Single-residue variants of a nanobody against an HTH iclR-type domain-containing protein

The target is an HTH iclR-type domain-containing protein from Alphaproteobacteria.

Target sequence: MRDILRSVLLSTARSGRTLTYAELAKQLALQPPHTIHRAGLLLEDLMRDQEAKAEPQLASFVVSRARAGLPTPGFFMLMRELGLYDGPDMGTEARELVEDERARCAQWI

Starting nanobody, numbered sequentially along the chain: EVQLVESGGGLVQPGGSLTLSCAASGFTVSIYTMAWYRQAPGKKRELVAGIFSKGRTNYMDSVKGRFTISRDNAKNSVYLQMNSLRAEDTAVYYCARPYYDPFGDQLGVASWGQGTLVTVSS

Predicted starting complex, target first:
């Protein structure tokens, strides 16, 4: 599952597009119930692994439409726990973080 | 698969001490937030102590100064040192791996152990 998650997000990053959490759950072929929550668990695993390896965060490409294309608050909470960000989870600062992280991913791949 | 196995529970007199252990498999505890919860008879399960991936700890008010959460990365294990035990500490204690729910405002729990019983009684 981790390898499939990385592959999906690398493909997404190379395309310059984003995915919603629901679209990610579908591409991972997650079985009901609670597929979006389970996708969130997999994303958290990836985020922790990438931070431990000093890799940029592919999870920055996974977004909520309800948040105008930003990741959910859970993404920002984990980024703060990991020491990668200390700002709010919305507004200009949050958008700049996400855009910078996506740019780092594009240069890293 | 993720497994959490608690041990170290037992019967202890008030004022005594116990050390609970949680052996983890299927993941590396050093990069995860880990927590201990407890559930007394007829009560809801409650967070007792947490240790964040970067080492910061937190505790519920009634155990602060008496309980210490720690982690041994070489043994892939988490511990709860319980000192100055009181009757109200009697509960089943659970090791847990929390997670950040994308739709929730609070930490959820990704994995639970089976629990270990602590009884504090004369």
């Amino acid at each position: 599952m981790r390898d499939i998650l990385r592959s999906v997000l690398l493909s997404t990053a190379r395309s310059g597009r984003t995915l919603t959490y629901a679209e990610l759950a579908k591409q991972l072929a997650l079985q009901p119930p609670h597929t979006i929550h389970r996708a969130g668990l997999l994303l958290e695993d990836l985020m922790r692994d990438q931070e431990a390896k000093a890799e940029p965060q592919l999870a920055s490409f996974v977004v909520s439409r309800a948040r105008a294309g930003l990741p959910t608050p859970g993404f920002f909470m984990l980024m703060r726990e990991l020491g990668l960000y200390d700002g709010p989870d919305m507004g200009t600062e949050a958008r700049e973080l996400v855009e910078d992280e996506r740019a780092r991913c594009a240069q890293w791949i | 698969e993720v497994q959490l196995v608690e041990s170290g529970g037992g019967l202890v007199q008030p004022g005594g001490s116990l050390t609970l252990s949680c052996a983890a498999s299927g993941f590396t505890v050093s990069i995860y937030t880990m927590a201990w919860y407890r559930q007394a008879p007829g009560k809801k399960r409650e967070l007792v102590a947490g240790i964040f991936s970067k080492g910061r700890t937190n505790y519920m008010d009634s155990v602060k100064g008496r309980f210490t959460i720690s982690r041994d990365n070489a043994k892939n294990s988490v511990y709860l040192q319980m000192n100055s035990l009181r009757a109200e500490d009697t509960a089943v204690y659970y090791c847990a791996r929390p997670y950040y729910d994308p739709f929730g405002d609070q930490l959820g729990v990704a994995s639970w152990g089976q629990g270990t019983l602590v009884t504090v009684s004369s």

All structures and binding outcomes here are computed predictions, with no laboratory measurements behind them.

The first variant carries A110→R in CDR3, and predicted affinity increases sharply. Alanine only grazes target L41, whereas arginine lies against it and forms a salt bridge with target D45. The added charge pair and packing probably outweigh a lost contact between binder P102 and target G40. This variant becomes the working design.

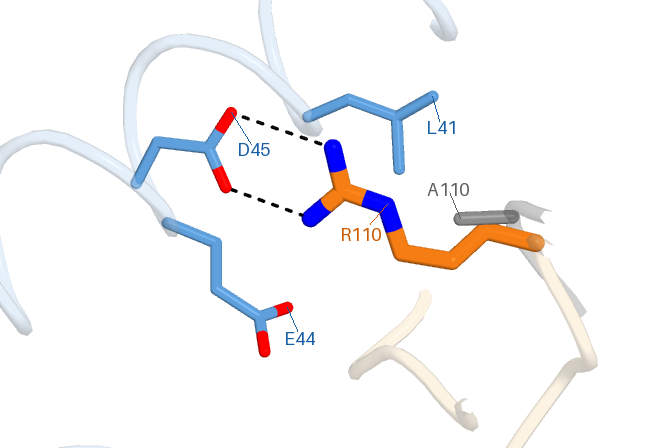
A110→R beside target L41, E44 and D45, with the old side chain in gray, the new one in orange and target residues in blue. Each close-up shows one of several predicted models, with close polar atoms joined by dashes; some don't hold up in repeat predictions, and the text doesn't count them.

The CDR3 swap D101→R is predicted to destabilize the complex severely. Aspartate makes only marginal contact with target G74, and the arginine variant cannot be placed reliably. That small contact does not explain the loss, though added bulk or reversed charge may disturb the loop. D101 stays.

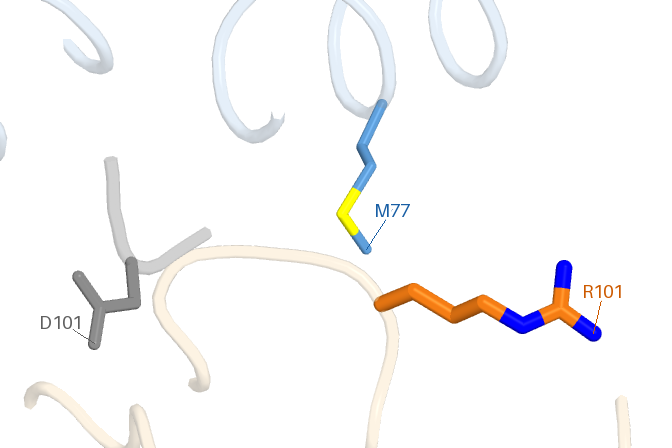
D101→R laid onto the working design's pose, near target M77.

P102→L, also in CDR3, is expected to enhance affinity. Proline rests against target T72 and makes a backbone hydrogen bond to it. Leucine keeps both interactions, adds packing with target Y21, I36 and G40, and gains a hydrogen bond between its backbone and that of target G74. Binder F103 loses its contact with I36, but the longer aliphatic side chain and freed backbone amide appear to compensate. The swap is carried forward.

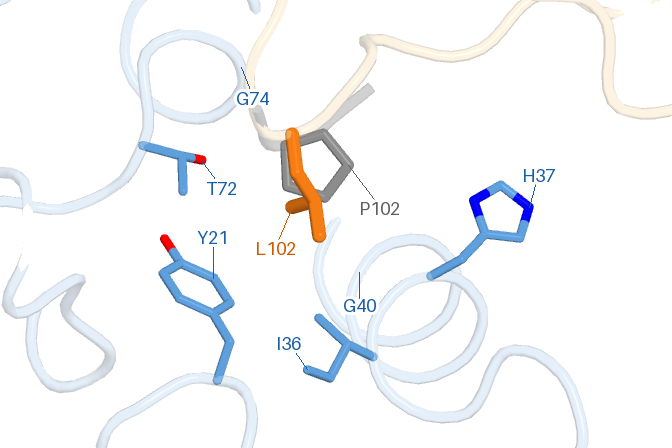
P102→L among target Y21, I36, H37, G40, T72 and G74.

With R110→Y, predicted affinity decreases steeply. Tyrosine still lies against target L41 but cannot reproduce the salt bridge to target D45. A large side chain that packs here therefore seems insufficient without the positive charge, and the working design keeps arginine.

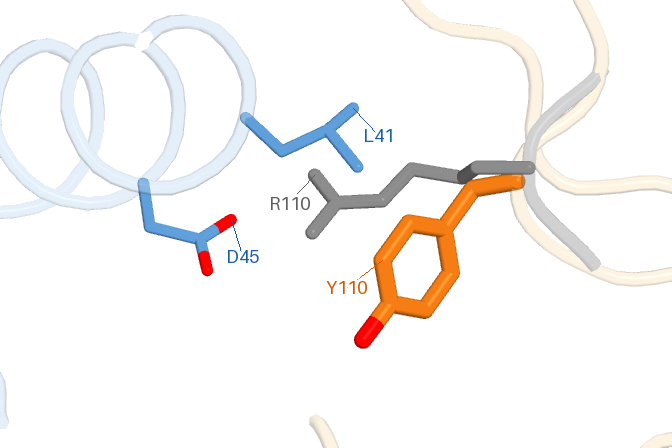
R110→Y with target L41 and D45.

R110→N at the same position is predicted to be highly damaging. The short, neutral asparagine loses the bridge to target D45 and only skims target H37 and L41. The backbone bond between binder L102 and target G74 also disappears. Alanine, tyrosine and asparagine all fall well short of arginine, which points to the charge pair as the important feature. R110 is retained.

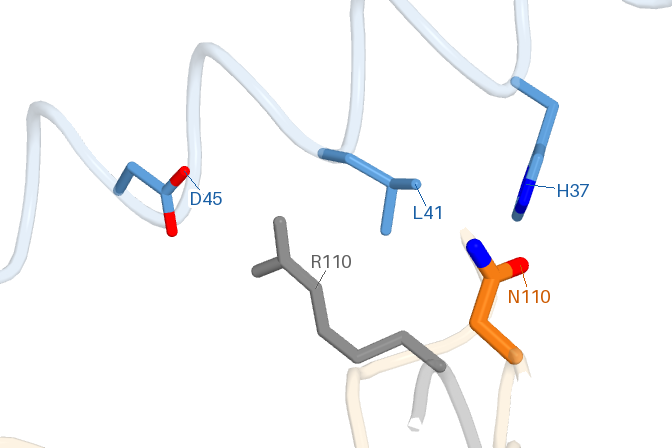
R110→N with target H37, L41 and D45.

Y100→D in CDR3 is expected to hurt greatly. Tyrosine fits against target G74, M77, L78 and E81, hydrogen-bonds to E81, and bonds through its backbone to target E44. The aspartate variant has no dependable modelled arrangement. It presumably gives up the ring's broad packing while bringing a negative charge near two glutamates, and it is discarded.

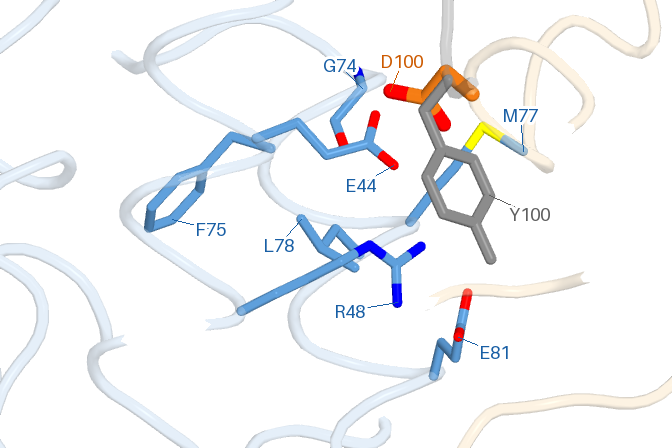
Y100→D superimposed on the working design's pose, with target E44, R48, G74, F75, M77, L78 and E81.

In CDR1, Y32→F is predicted to destabilize the complex strongly. Tyrosine hydrogen-bonds to target D45 and leans on target R48, while the phenylalanine variant's placement is too uncertain to assign contacts. Because the two residues differ only by a hydroxyl, the bond to D45 is the likely reason tyrosine matters. Y32 remains.

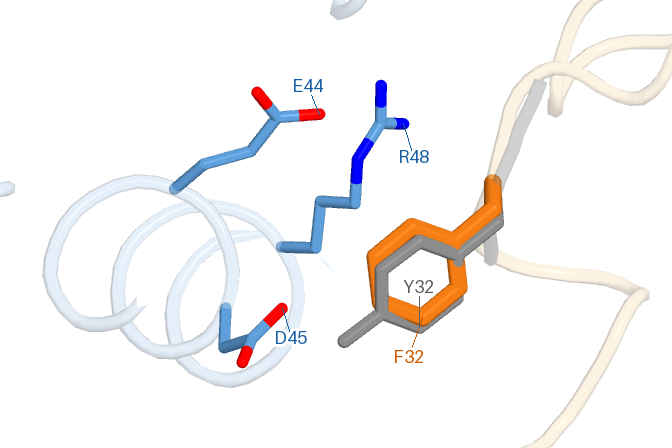
Y32→F laid onto the working design's pose, beside target E44, D45 and R48.

The CDR3 variant Y99→R shows a large decrease in predicted affinity. Tyrosine covers H37 and L41 on a target helix, and no reliable pose emerges with arginine. A flat aromatic ring may suit this patch better than a flexible charged chain, even with acidic target residues nearby. The swap is not kept.

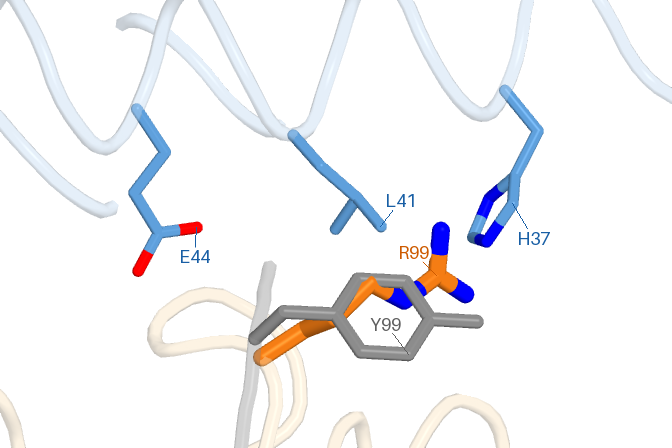
Y99→R overlaid on the working design's pose, with target H37, L41 and E44.

K54→I in CDR2 is expected to reduce affinity substantially. Lysine forms a salt bridge with target E51 and touches target L82, and isoleucine preserves only the L82 contact. Neighbouring binder S53 loses both its backbone and side-chain hydrogen bonds to target E81, and binder L102 loses its backbone bond to target G74. Binder F103 regains contact with target I36, apparently too little to offset these polar losses. Lysine stays.

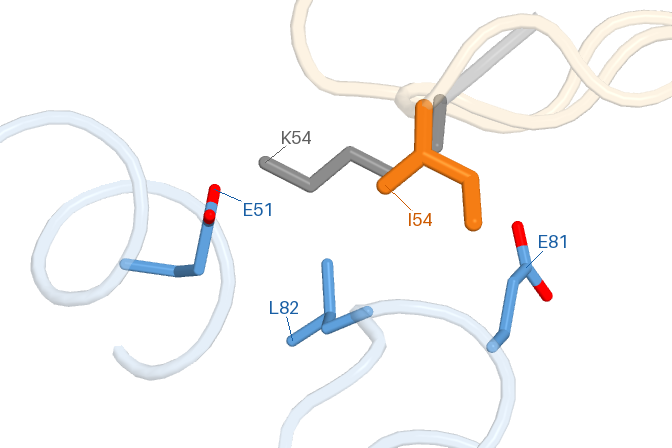
K54→I near target E51, E81 and L82.

K54→R is predicted to be damaging, though less so than isoleucine. Arginine sits against target L82 and G83 and hydrogen-bonds to the L82 backbone, but it does not pair with target E51. Both replacements lose that salt bridge, suggesting that the position needs a positive charge placed where lysine puts it. The working design is unchanged.

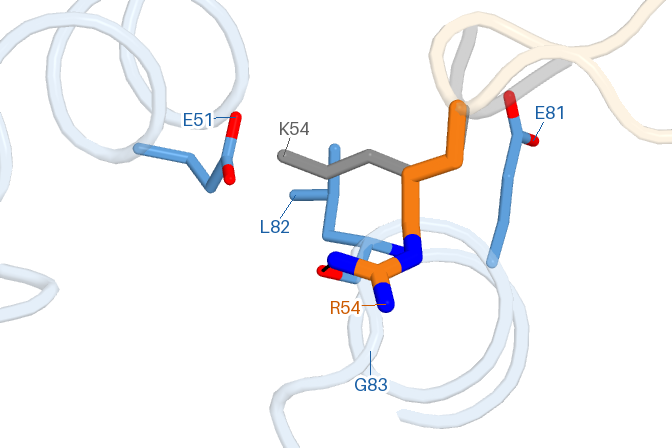
K54→R near target E51, E81, L82 and G83.

Back in CDR3, D101→A is expected to reduce affinity. Both residues only brush target G74, but the adjacent binder L102 loses its backbone hydrogen bond to that glycine. The effect may thus be indirect, with aspartate supporting the shape of this version of the loop. The swap is set aside.

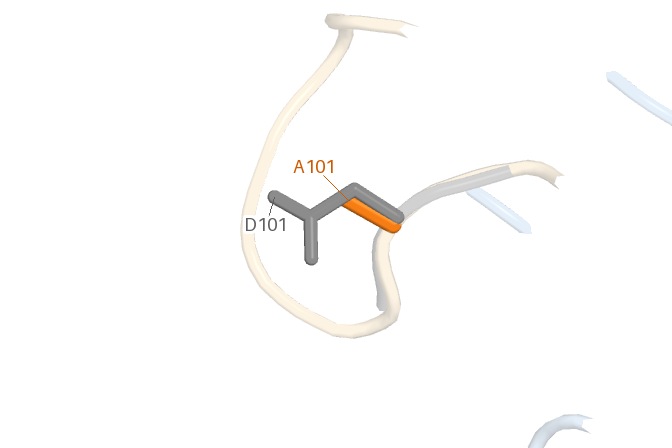
D101→A, with no target residue close enough to be drawn.

For Y100→F, predicted affinity decreases. Phenylalanine keeps the backbone bond to target E44 and the packing with target M77, L78 and E81, but loses the hydrogen bond to E81 and the contact with target G74. The penalty is smaller than with aspartate, consistent with the ring doing much of the work and the hydroxyl adding to it. Tyrosine is retained.

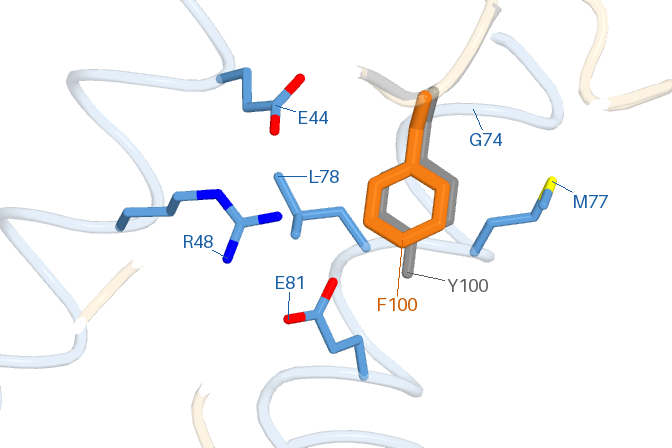
Y100→F among target E44, R48, G74, M77, L78 and E81.

The CDR1 swap I31→W is predicted to be severely damaging. Isoleucine lies along target R48 and hydrogen-bonds to it through the backbone. The tryptophan variant yields no trustworthy pose, so the cause is uncertain, but its bulky ring may not fit while that backbone bond is maintained. I31 stays in place.

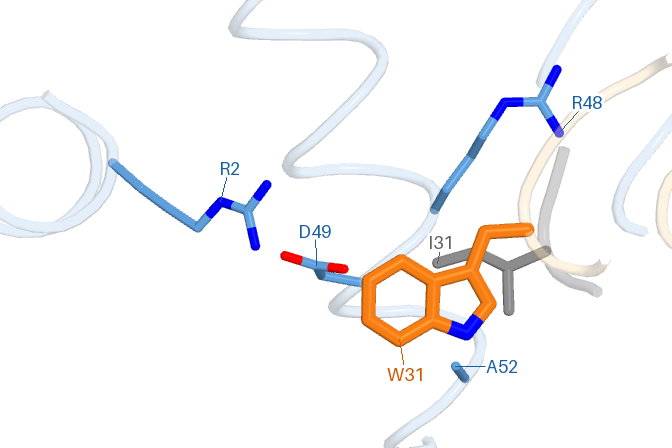
I31→W laid onto the working design's pose, with target R2, R48, D49 and A52.

P98→L, near the start of CDR3, is predicted to stabilize the complex. Proline and leucine alike make only glancing contact with target E44, so direct contacts do not explain the gain. Elsewhere, binder T33 acquires a hydrogen bond to target R48. Replacing the rigid proline may let the loops settle differently, and leucine joins the working design.

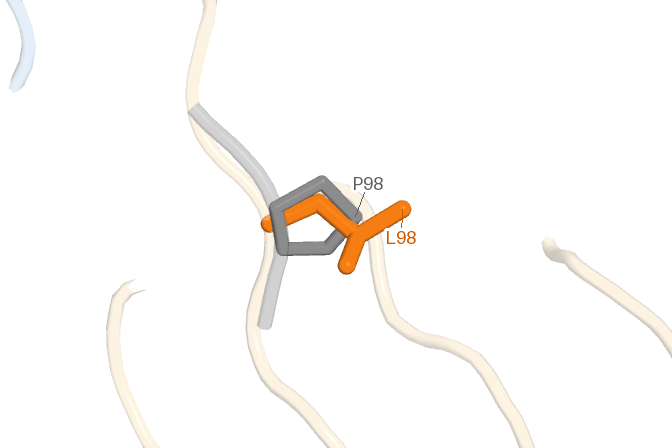
P98→L, with no target residue near enough to be shown.

L102→F is expected to hurt. Phenylalanine keeps leucine's backbone bonds to target T72 and G74 and its contact with target Y21, but trades packing with target I36, G40 and T72 for L43, E44, M47, G74 and F75. Binder F103 also gains contact with Y21. The wider set of contacts does not account for the decline, although a rigid ring may fit this recess less comfortably than a branched aliphatic chain. Leucine is kept.

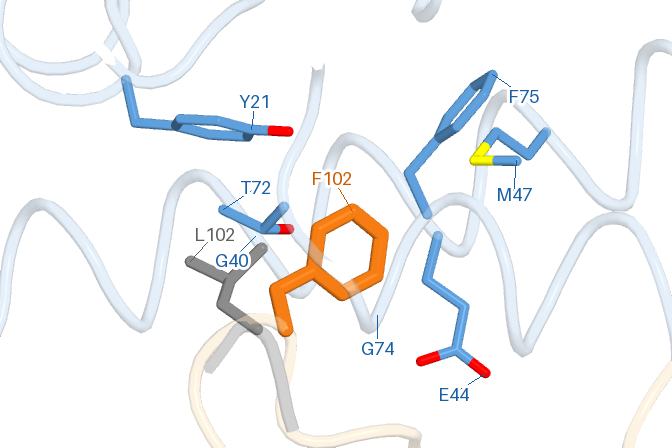
L102→F among target Y21, G40, E44, M47, T72, G74 and F75.

With Y32→R in CDR1, predicted affinity decreases markedly. The swap removes the tyrosine that bonds to target D45 and rests on target R48, and the variant cannot be positioned with confidence. Arginine could in principle pair with D45, but it would also bring a positive charge close to R48. Together with the phenylalanine result, this suggests a need for both ring and hydroxyl, and Y32 remains.

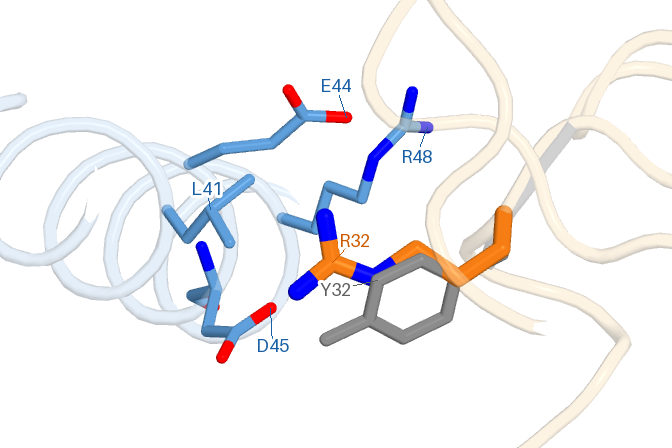
Y32→R superimposed on the working design's pose, with target L41, E44, D45 and R48.

The CDR3 swap D105→G is predicted to be advantageous. Aspartate scarcely reaches target M77, and glycine makes similarly faint contacts with target P73, G74 and M77. Binder T33 loses its bond to target R48, and binder L102 its packing with target I36, so the contacts offer no clear explanation. Glycine may ease a turn in the loop, or removing a negative charge may suit the largely acidic site. The swap enters the working design.

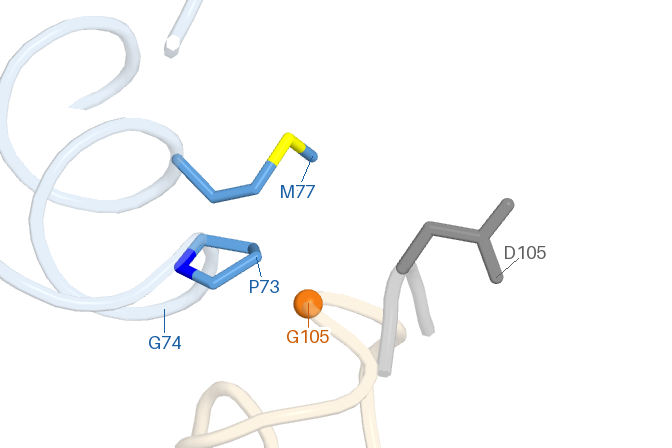
D105→G beside target P73, G74 and M77.

D101→A, now in a loop carrying L98 and G105, is predicted to be tolerated, with essentially no change in affinity. Either residue again only brushes target G74, but this time binder L102 keeps its backbone bond to it. The earlier penalty thus seems to depend on the surrounding loop, although the difference cannot be assigned to either intervening swap alone. With no gain from alanine, D101 stays.

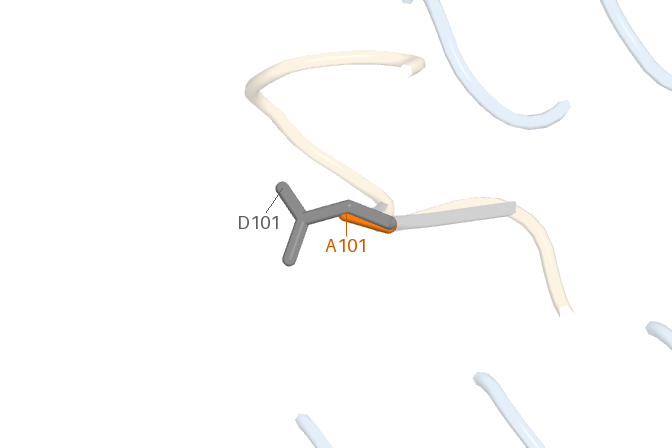
D101→A, with no target residue within drawing range.

The best design overall combines A110→R, P102→L, P98→L and D105→G, all in CDR3. Its predicted affinity is far higher than that of the starting nanobody, and its interface is modelled with confidence.

Final sequence: EVQLVESGGGLVQPGGSLTLSCAASGFTVSIYTMAWYRQAPGKKRELVAGIFSKGRTNYMDSVKGRFTISRDNAKNSVYLQMNSLRAEDTAVYYCARLYYDLFGGQLGVRSWGQGTLVTVSS

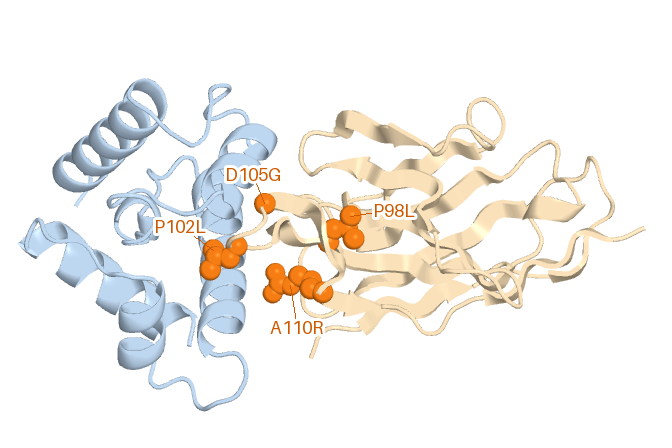
The whole final complex, with the target in pale blue, the binder in pale orange and side chains that differ from the start as orange spheres.

Against this target, the predictions favor a binder that gives the acidic helical residues well-placed partners. Binder R110 pairs with target D45 and binder K54 with target E51, while the hydroxyls of binder Y32 and Y100 bond to target D45 and E81, respectively. Binder T33, F52 and S53 also engage E81, though no variant tests them. Around these polar contacts, the favored packing comes from aromatic rings at binder 99, over target H37 and L41, and binder 100, over target M77 and L78. Medium-sized aliphatic side chains suit binder 31, along target R48, and binder 102, against target Y21, G40 and T72, where the binder backbone also bonds to T72 and G74. Leucine at binder 98 and glycine at 105 are preferred despite little direct contact, possibly through loop shape.

The predictions disfavor neutral replacements at binder 54 and 110, loss of the hydroxyl at 32 or 100, an acid at 100, and bulky aromatics at 31 and 102. They also argue against adding arginine simply because the site is acidic: it is expected to help at binder 110, where it reaches a carboxylate, but to hurt at 32, 54, 99 and 101.